Our target is a toxin of the RelE/ParE family, from a type II toxin-antitoxin system. The site we are looking at spans a helical face, a beta strand and the loops beside them, and it mixes charged side chains with hydrophobic patches.

Here is the target's sequence: MIVQLSAEAEGDLERIGDYIAKDNPRRALTFVRELREKCMDLALTPEAFPLVSRYERHGIRRCVHGPYLIFYRVAADRVLIVQVLHGAMDYAPLLFA

And here is the starting binder, a nanobody of 123 residues: EVQLVESGGGLVQPGGSLRLSCAASGFTFSKIEMSWVRQAPGKGLEWVATISPDGSNTDYVDSVKGRFTISRDNAKKSLYLQMNSLRAEDTAVYYCAADLPPSPGSPDTIWYRGQGTLVTVSS

Co-folded model of the target and the binder:
């Protein structure tokens, strides 16, 4: 099973890295690496994390890393990373609009 | 040190009931969203249910809705799963799980689970 980041998720990682780098460039690099590693690890336990509450029928799951949520979908041959968003955001309109 | 210890598993006939418990320590239990996950023989981990820190919001995988009830007692630092109308397909090792910082003040989180408790549903 492979892990694929969407264009939106790649953009999210870049934005997160840029945000952290304003204050701590080294931490920006390590944190983005941690996020990517967490994404890759989802192929090991793809169904262990909850579906997004009230939107379960969409099949999008959420996995926590630090203050961020990794939103992903499980397909037959891959884990698709849909977006990586701050947990304090109102992310439902972005994911389910 | 974070510890999650499950108990209450056993052998039960189809249609029966069991109540699982999870004793938690080493973190501020009342501030943490908690989940039950399970692993059937030869299968991967499957999310079962989640409960908010104050217990006000719960969610379940469709296959257990109406049969299982997740609950928590924050004073006792305990998580529970009441399983009714059990079916053979519910046979699995059940784990309580949470995303927690590995140390106080850490900005990171690690997904923790206990050792699990075995539930066998068999005629």
């Amino acid at each position: 099973m492979i892990v694929q980041l969407s264009a939106e998720a790649e953009g999210d990682l870049e934005r997160i890295g840029d945000y952290i780098a304003k204050d701590n460039p080294r931490r920006a690099l390590t944190f983005v690496r941690e996020l990517r590693e967490k994404c890759m690890d989802l192929a090991l336990t793809p169904e262990a994390f909850p579906l997004v509450s009230r939107y379960e029928r969409h099949g999008i799951r959420r996995c926590v890393h630090g203050p961020y949520l990794i939103f992903y979908r499980v397909a037959a041959d891959r884990v698709l990373i849909v977006q990586v968003l701050h947990g304090a955001m109102d992310y439902a309109p972005l994911l389910f609009a | 040190e974070v510890q999650l210890v499950e108990s209450g598993g056993g052998l039960v006939q189809p249609g029966g009931s069991l109540r699982l418990s999870c004793a938690a320590s080493g973190f501020t239990f009342s501030k943490i969203e908690m989940s039950w996950v399970r692993q059937a023989p030869g299968k991967g981990l499957e999310w079962v249910a989640t409960i908010s820190p104050d217990g006000s919001n719960t969610d379940y995988v469709d296959s257990v809705k109406g049969r299982f009830t997740i609950s928590r007692d924050n004073a006792k630092k305990s998580l529970y799963l009441q399983m009714n109308s059990l079916r053979a397909e519910d046979t699995a090792v059940y784990y309580c799980a949470a995303d927690l910082p590995p140390s106080p003040g850490s900005p990171d989180t690690i997904w923790y689970r206990g050792q699990g408790t075995l539930v066998t549903v068999s005629s």

Nothing here is measured: structures and binding outcomes alike are computational predictions. Residues are numbered sequentially along each chain, not by an antibody scheme. Each variant is made from the best design so far, which I call the incumbent, and is judged against it.

We begin in the binder's CDR1 with Glu33 to Tyr. The glutamate forms a salt bridge with the target's Arg62. It seems from the prediction that this variant binds far less strongly than the incumbent, so Glu33 stays. No reliable placement on the target emerges, which leaves no new contacts to describe. I infer that a bulky, neutral ring cannot stand in for the charge pair.

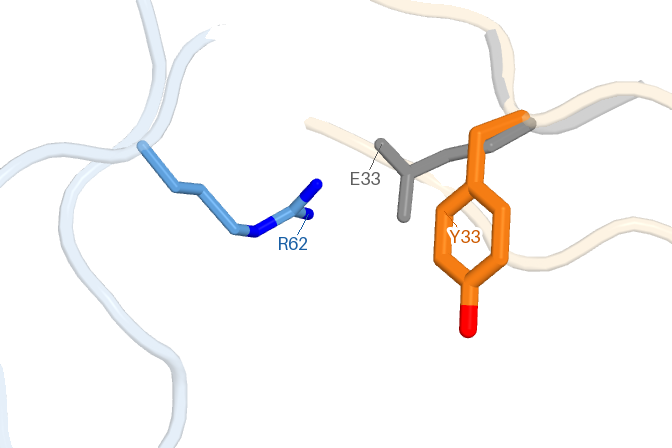
Glu33 to Tyr, laid onto the earlier design's pose beside target Arg62, with the old side chain in gray, the new one in orange and target residues in blue. Here and below, any dashes link polar atoms that lie close in one sampled model; the discussion ignores those that don't recur across predictions.

Over in CDR3, take Pro107 to Tyr. The proline only grazes the target's Arg27, Gly66 and Pro67. Here's my read of the calculation: probably a gain in affinity, and this variant becomes the incumbent. The tyrosine rests against the target's Phe31 and Pro67. Aromatic rings stack well on both, so it likely covers hydrophobic surface that proline could hardly reach.

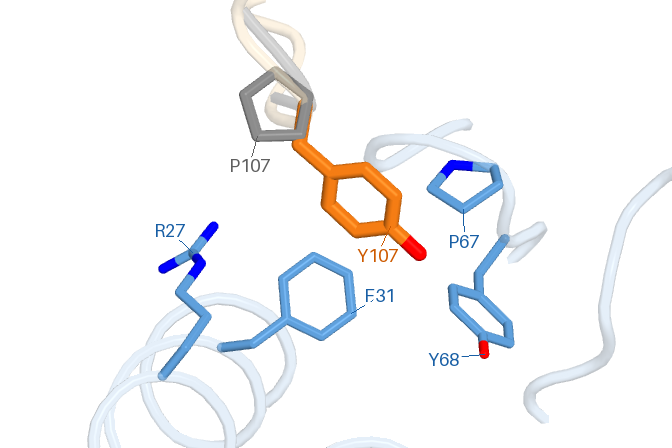
Pro107 to Tyr, with target Arg27, Phe31, Pro67 and Tyr68.

Now Glu33 to Gln, again at the binder residue that pairs with target Arg62. Our calculations indicate that this strongly disfavors complex formation, and we keep the glutamate. The binder's position on the target is again uncertain. Glutamine has nearly the shape of glutamate without its charge, which suggests that the charge itself is what matters.

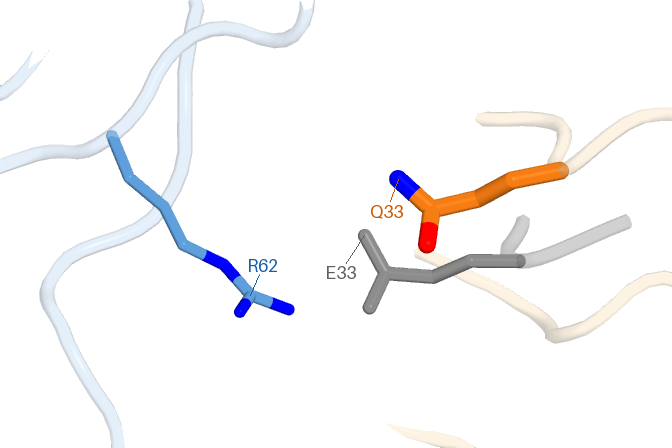
Glu33 to Gln, with target Arg62.

Consider Asp99 to Glu in CDR3, where the aspartate lies against the target's Val64. Swapped into the incumbent, this replacement boosts predicted binding, and we carry it forward. The glutamate keeps the Val64 contact and adds a salt bridge to target Lys38. The charge is unchanged, so the likely explanation is reach: an extra methylene brings the carboxylate within range of the lysine.

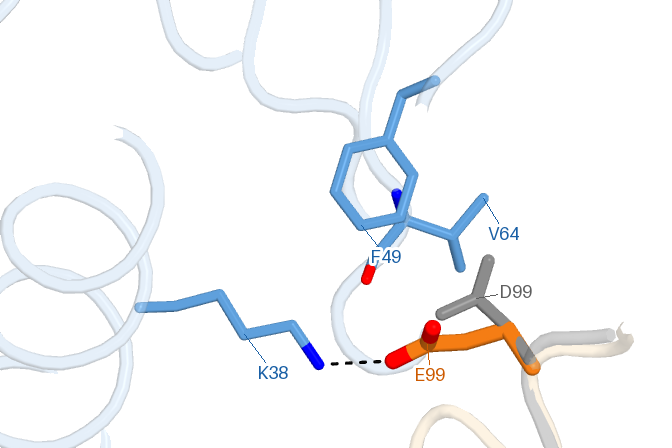
Asp99 to Glu, with target Lys38, Phe49 and Val64.

Further along that loop we have Thr109 to His. The threonine hydrogen-bonds to the backbone of target Gly66, while its own backbone bonds to target Lys38. With histidine, the design likely ranks below the incumbent in modelled binding, so it is set aside. The ring leans on the target's His65 and Gly66, but both hydrogen bonds are gone, and the binder's Tyr107 loses touch with target Pro67. Perhaps the larger side chain shifts the loop.

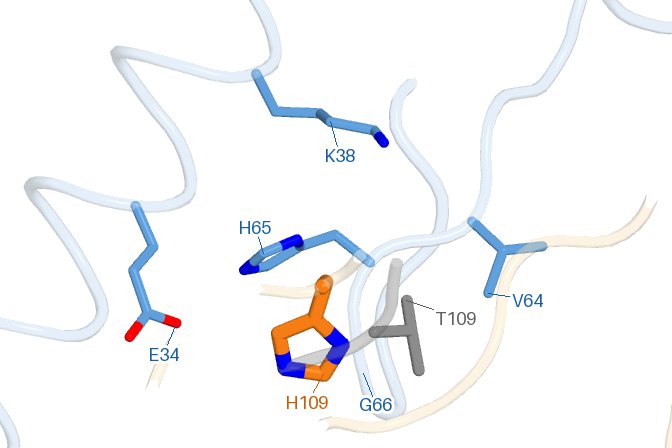
Thr109 to His, with target Glu34, Lys38, Val64, His65 and Gly66.

Let's turn to CDR2 and Asp59 to Lys. The aspartate touches the target's Glu56, putting two negative charges close together. The computed effect on binding, judged against the incumbent, is a large reduction, and Asp59 remains. There is no dependable arrangement of the complex, so contacts cannot tell us why. One possibility is that a long, positive side chain sits badly near the target's Arg54.

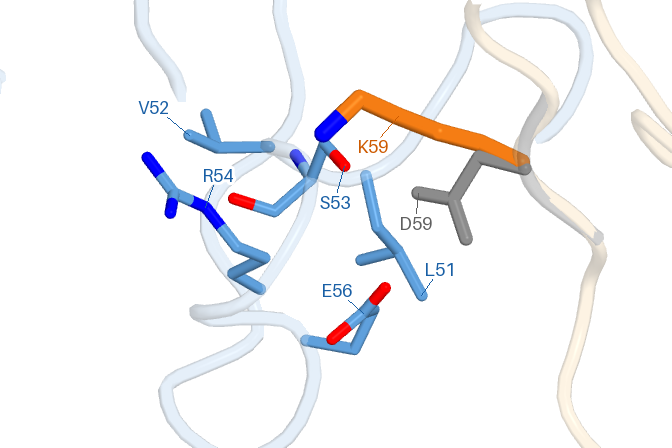
Asp59 to Lys, laid onto the earlier design's pose, with target Leu51, Val52, Ser53, Arg54 and Glu56.

Next is Thr109 to Glu, replacing the binder residue that bonds to target Lys38 and Gly66. In the prediction, this variant seems to bind far more weakly than the incumbent, and it is dropped. The glutamate touches the target's His65 and Gly66 without making either bond. The binder's Glu99 picks up contact with target Phe49 and a hydrogen bond to the backbone of target Val64, evidently without compensating. Pressing a carboxylate against the target's main chain may be costly.

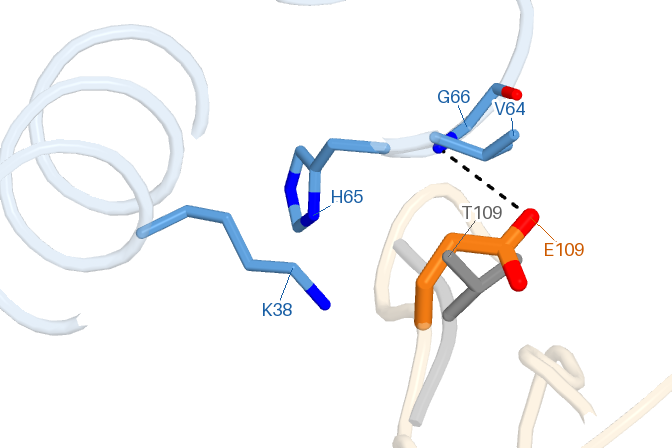
Thr109 to Glu, with target Lys38, Val64, His65 and Gly66.

What about Thr109 to Asn? This puts another neutral, polar residue where threonine bonds to target Lys38 and Gly66. My read of the model is a probable loss in affinity, so threonine stays. Asparagine merely brushes the target's Lys38, Val64 and Gly66, though the binder's Glu99 gains the same extra contacts. Polarity alone appears insufficient, and threonine's particular shape may count.

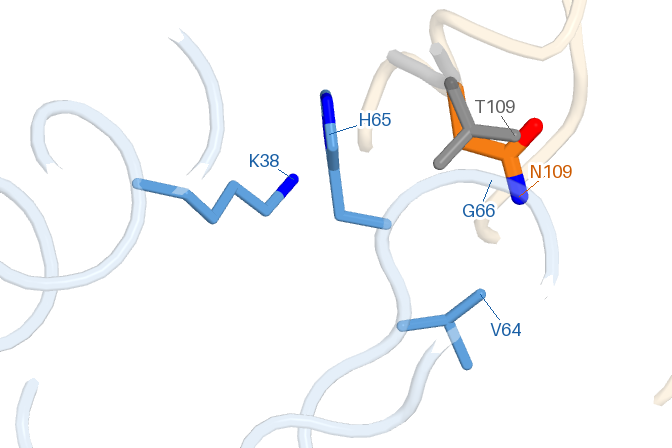
Thr109 to Asn, with target Lys38, Val64, His65 and Gly66.

We move to Trp111 to Ile in CDR3. The tryptophan sits on the target's Ala48 and Phe49. The calculations indicate that this replacement disfavors the complex, and it is not kept. The binder adopts a different pose, with the isoleucine against target Val3, Leu5 and Met40 and a backbone-to-backbone hydrogen bond to Val3. These contacts belong to another patch, so I suspect the broad indole helps hold the original arrangement.

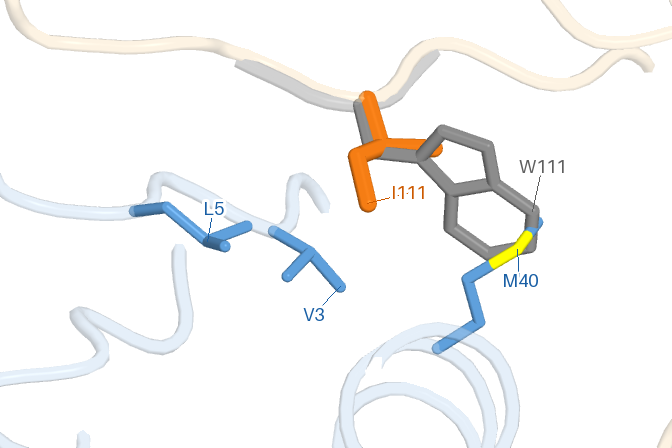
Trp111 to Ile, with the old binder laid onto the new pose beside target Val3, Leu5 and Met40.

Now take Thr109 to Trp, once more at the binder's link to target Lys38 and Gly66. Placed in the incumbent, it impairs predicted binding, and we retain threonine. Tryptophan keeps the backbone bond to Lys38 and lies against target Val64 and Gly66, but the hydrogen bond to Gly66 goes. The binder's Glu99 adds contacts with target Phe49, Cys63 and the Val64 backbone. Extra packing apparently does not make up for threonine's fit.

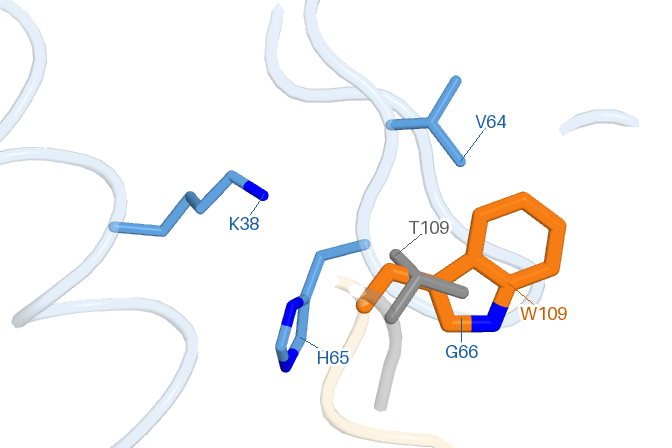
Thr109 to Trp, with target Lys38, Val64, His65 and Gly66.

Next door is Asp108 to Ser. In the incumbent this aspartate lies near the target's Glu34, also negative; in the starting design it additionally formed a salt bridge with target Arg27. With serine, the binder likely ranks far above the incumbent in predicted binding, and it takes over. The serine hydrogen-bonds to both Arg27 and Glu34, and the binder's Tyr107 now reaches target Tyr68. A hydroxyl can both donate and accept hydrogen bonds, so it plausibly suits these oppositely charged neighbors while removing the repulsion.

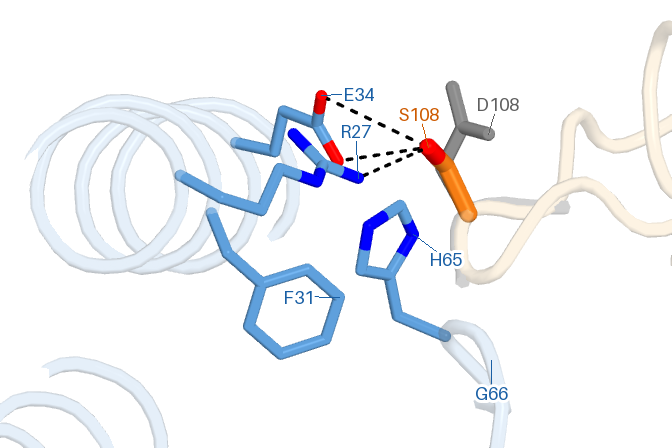
Asp108 to Ser, with target Arg27, Phe31, Glu34, His65 and Gly66.

From there we try Tyr107 to Leu. The tyrosine contacts the target's Phe31, Pro67 and Tyr68. The predicted effect on binding is about neutral, and the incumbent keeps its place. Leucine holds on to Phe31 and Pro67 but not Tyr68. That suggests hydrophobic contact with the first two is the main job here, and an aromatic ring is optional.

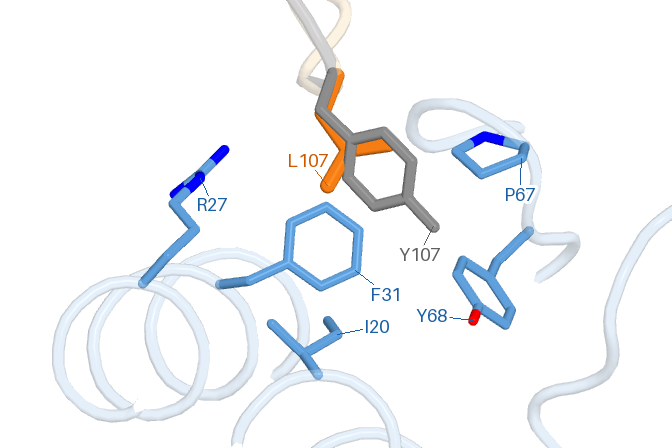
Tyr107 to Leu, with target Ile20, Arg27, Phe31, Pro67 and Tyr68.

We return to Thr109 to Glu, now with Ser108 beside it. Here the threonine's backbone bonds to target Lys38 and His65, and the residue both touches target Gly66 and bonds to its backbone. This variant seems, by computation, to bind far less strongly than the incumbent, and is discarded. Glutamate keeps the bonds to Lys38 and Gly66, but only rests against His65. Elsewhere, the binder's Leu45, Asp59 and Tyr107 lose interactions with target Ala48, Ser53 and Tyr68, respectively, while its Glu99 gains the Phe49 and Val64 backbone contacts. Since the Gly66 bond survives, its loss cannot explain every result at this position; fit, and here charge, are likelier causes.

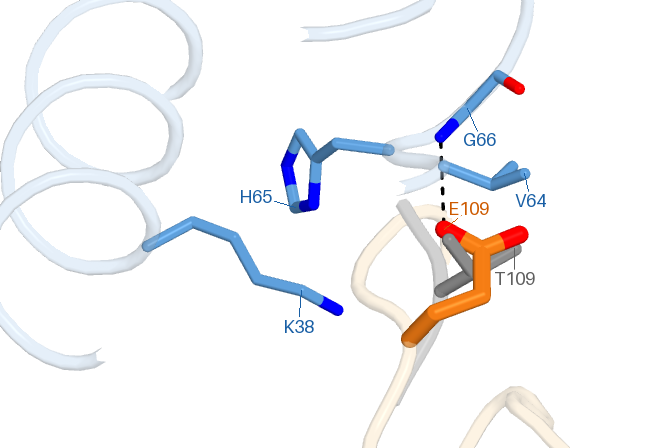
Thr109 to Glu in the design carrying Ser108, with target Lys38, Val64, His65 and Gly66.

Then comes Ser108 to Arg, where the serine hydrogen-bonds to target Arg27 and Glu34. My read of this prediction is that affinity probably falls, so serine stays. Arginine lies against the target's Glu34 and His65 without forming a salt bridge. The serine's bonds disappear, as does the packing of binder Tyr107 on target Tyr68 and of binder Thr109 on target Gly66. The long side chain probably crowds the loop.

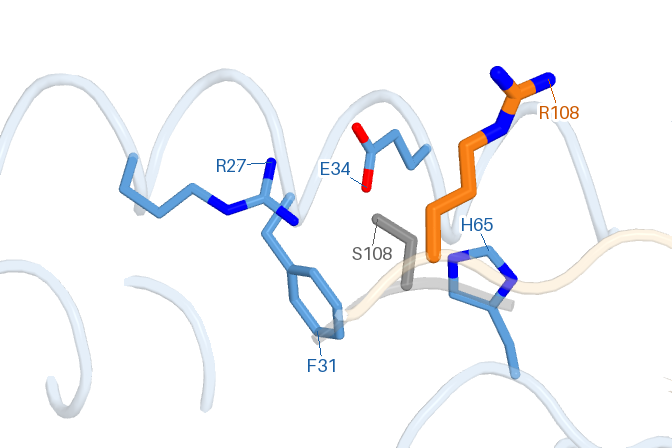
Ser108 to Arg, with target Arg27, Phe31, Glu34 and His65.

Back in CDR2, we have Asp59 to Asn. The aspartate now touches and hydrogen-bonds to target Ser53, and is still near target Glu56. Our calculations indicate a roughly neutral effect on complex formation, leaving the incumbent unchanged. Asparagine bonds to the target's Ser53, Glu56 and Leu51 backbone. The binder's Glu99 trades its salt bridge with target Lys38 for contacts with Phe49, Cys63 and the Val64 backbone, while binder Leu45 and Tyr107 let go of target Ala48 and Tyr68. The gains and losses may simply cancel.

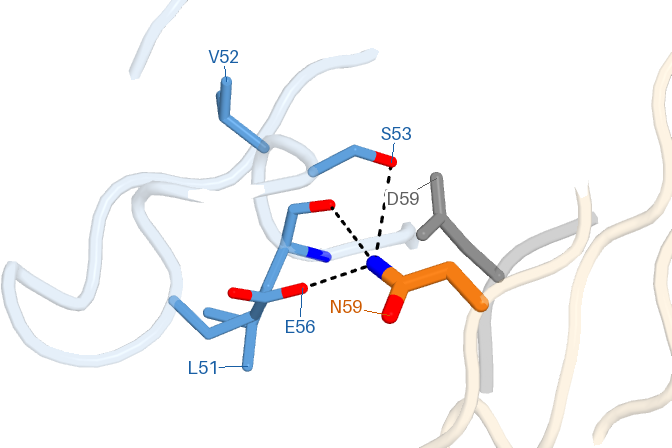
Asp59 to Asn, with target Leu51, Val52, Ser53 and Glu56.

Consider also Asp59 to Leu, replacing that same contact with target Ser53, near Glu56. Swapped into the incumbent, it hardly alters predicted binding, and the aspartate is kept. Leucine nestles against Ser53 and Glu56 without hydrogen bonds, and the rest of the interface shifts as it does with asparagine. Apparently neither a negative charge nor a side-chain hydrogen bond is essential here.

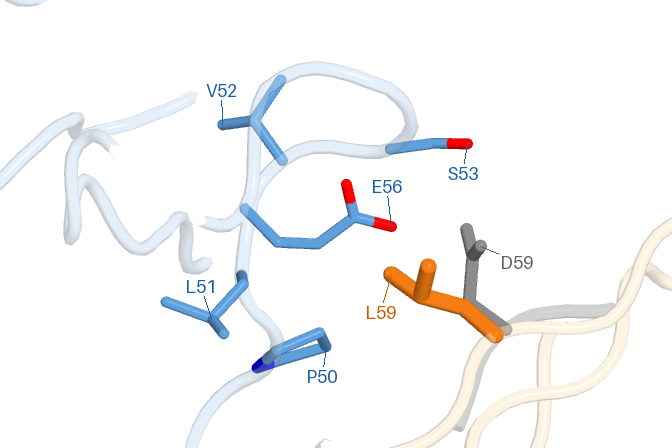
Asp59 to Leu, with target Pro50, Leu51, Val52, Ser53 and Glu56.

The best design of the series therefore carries Asp99 to Glu, Pro107 to Tyr and Asp108 to Ser, all in CDR3. It is predicted to bind far better than the start, and its interface is modelled with confidence.

Here is its sequence: EVQLVESGGGLVQPGGSLRLSCAASGFTFSKIEMSWVRQAPGKGLEWVATISPDGSNTDYVDSVKGRFTISRDNAKKSLYLQMNSLRAEDTAVYYCAAELPPSPGSYSTIWYRGQGTLVTVSS

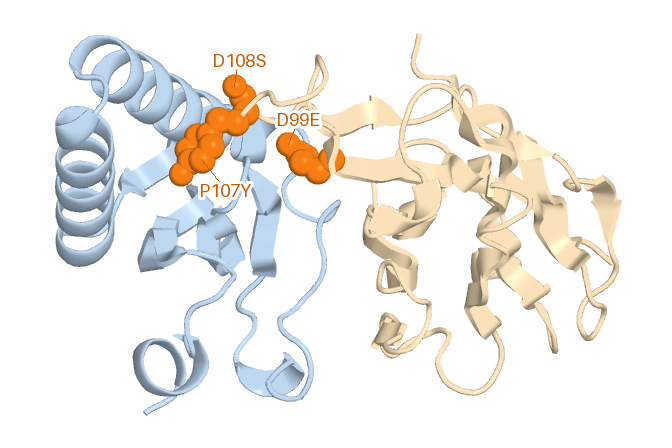
The whole final complex, with the target in pale blue, the binder in pale orange and the side chains that differ from the start as orange spheres.

So what does this target want from a binder? The predictions favor glutamate at binder positions 33 and 99, reaching the target's Arg62 and Lys38. They favor a sizeable hydrophobic side chain at 107, tyrosine or leucine, against target Phe31 and Pro67, and a small, neutral serine at 108 between target Arg27 and Glu34. At 109, compact threonine, bonded along the target's backbone, outranks everything tried. Tryptophan is preferred at 111, over target Ala48 and Phe49. The binder's framework also takes part, though it is not varied here: Leu45 and Trp47 cover the target loop from Thr45 to Leu51, and Lys65 pairs with target Glu56.

Binder position 59 is more forgiving, accepting aspartate, asparagine or leucine, but the predictions argue strongly against lysine there. They also argue against removing the charge at 33, placing aspartate or arginine at 108, shrinking 111 to isoleucine, and putting a larger residue at 109, above all glutamate.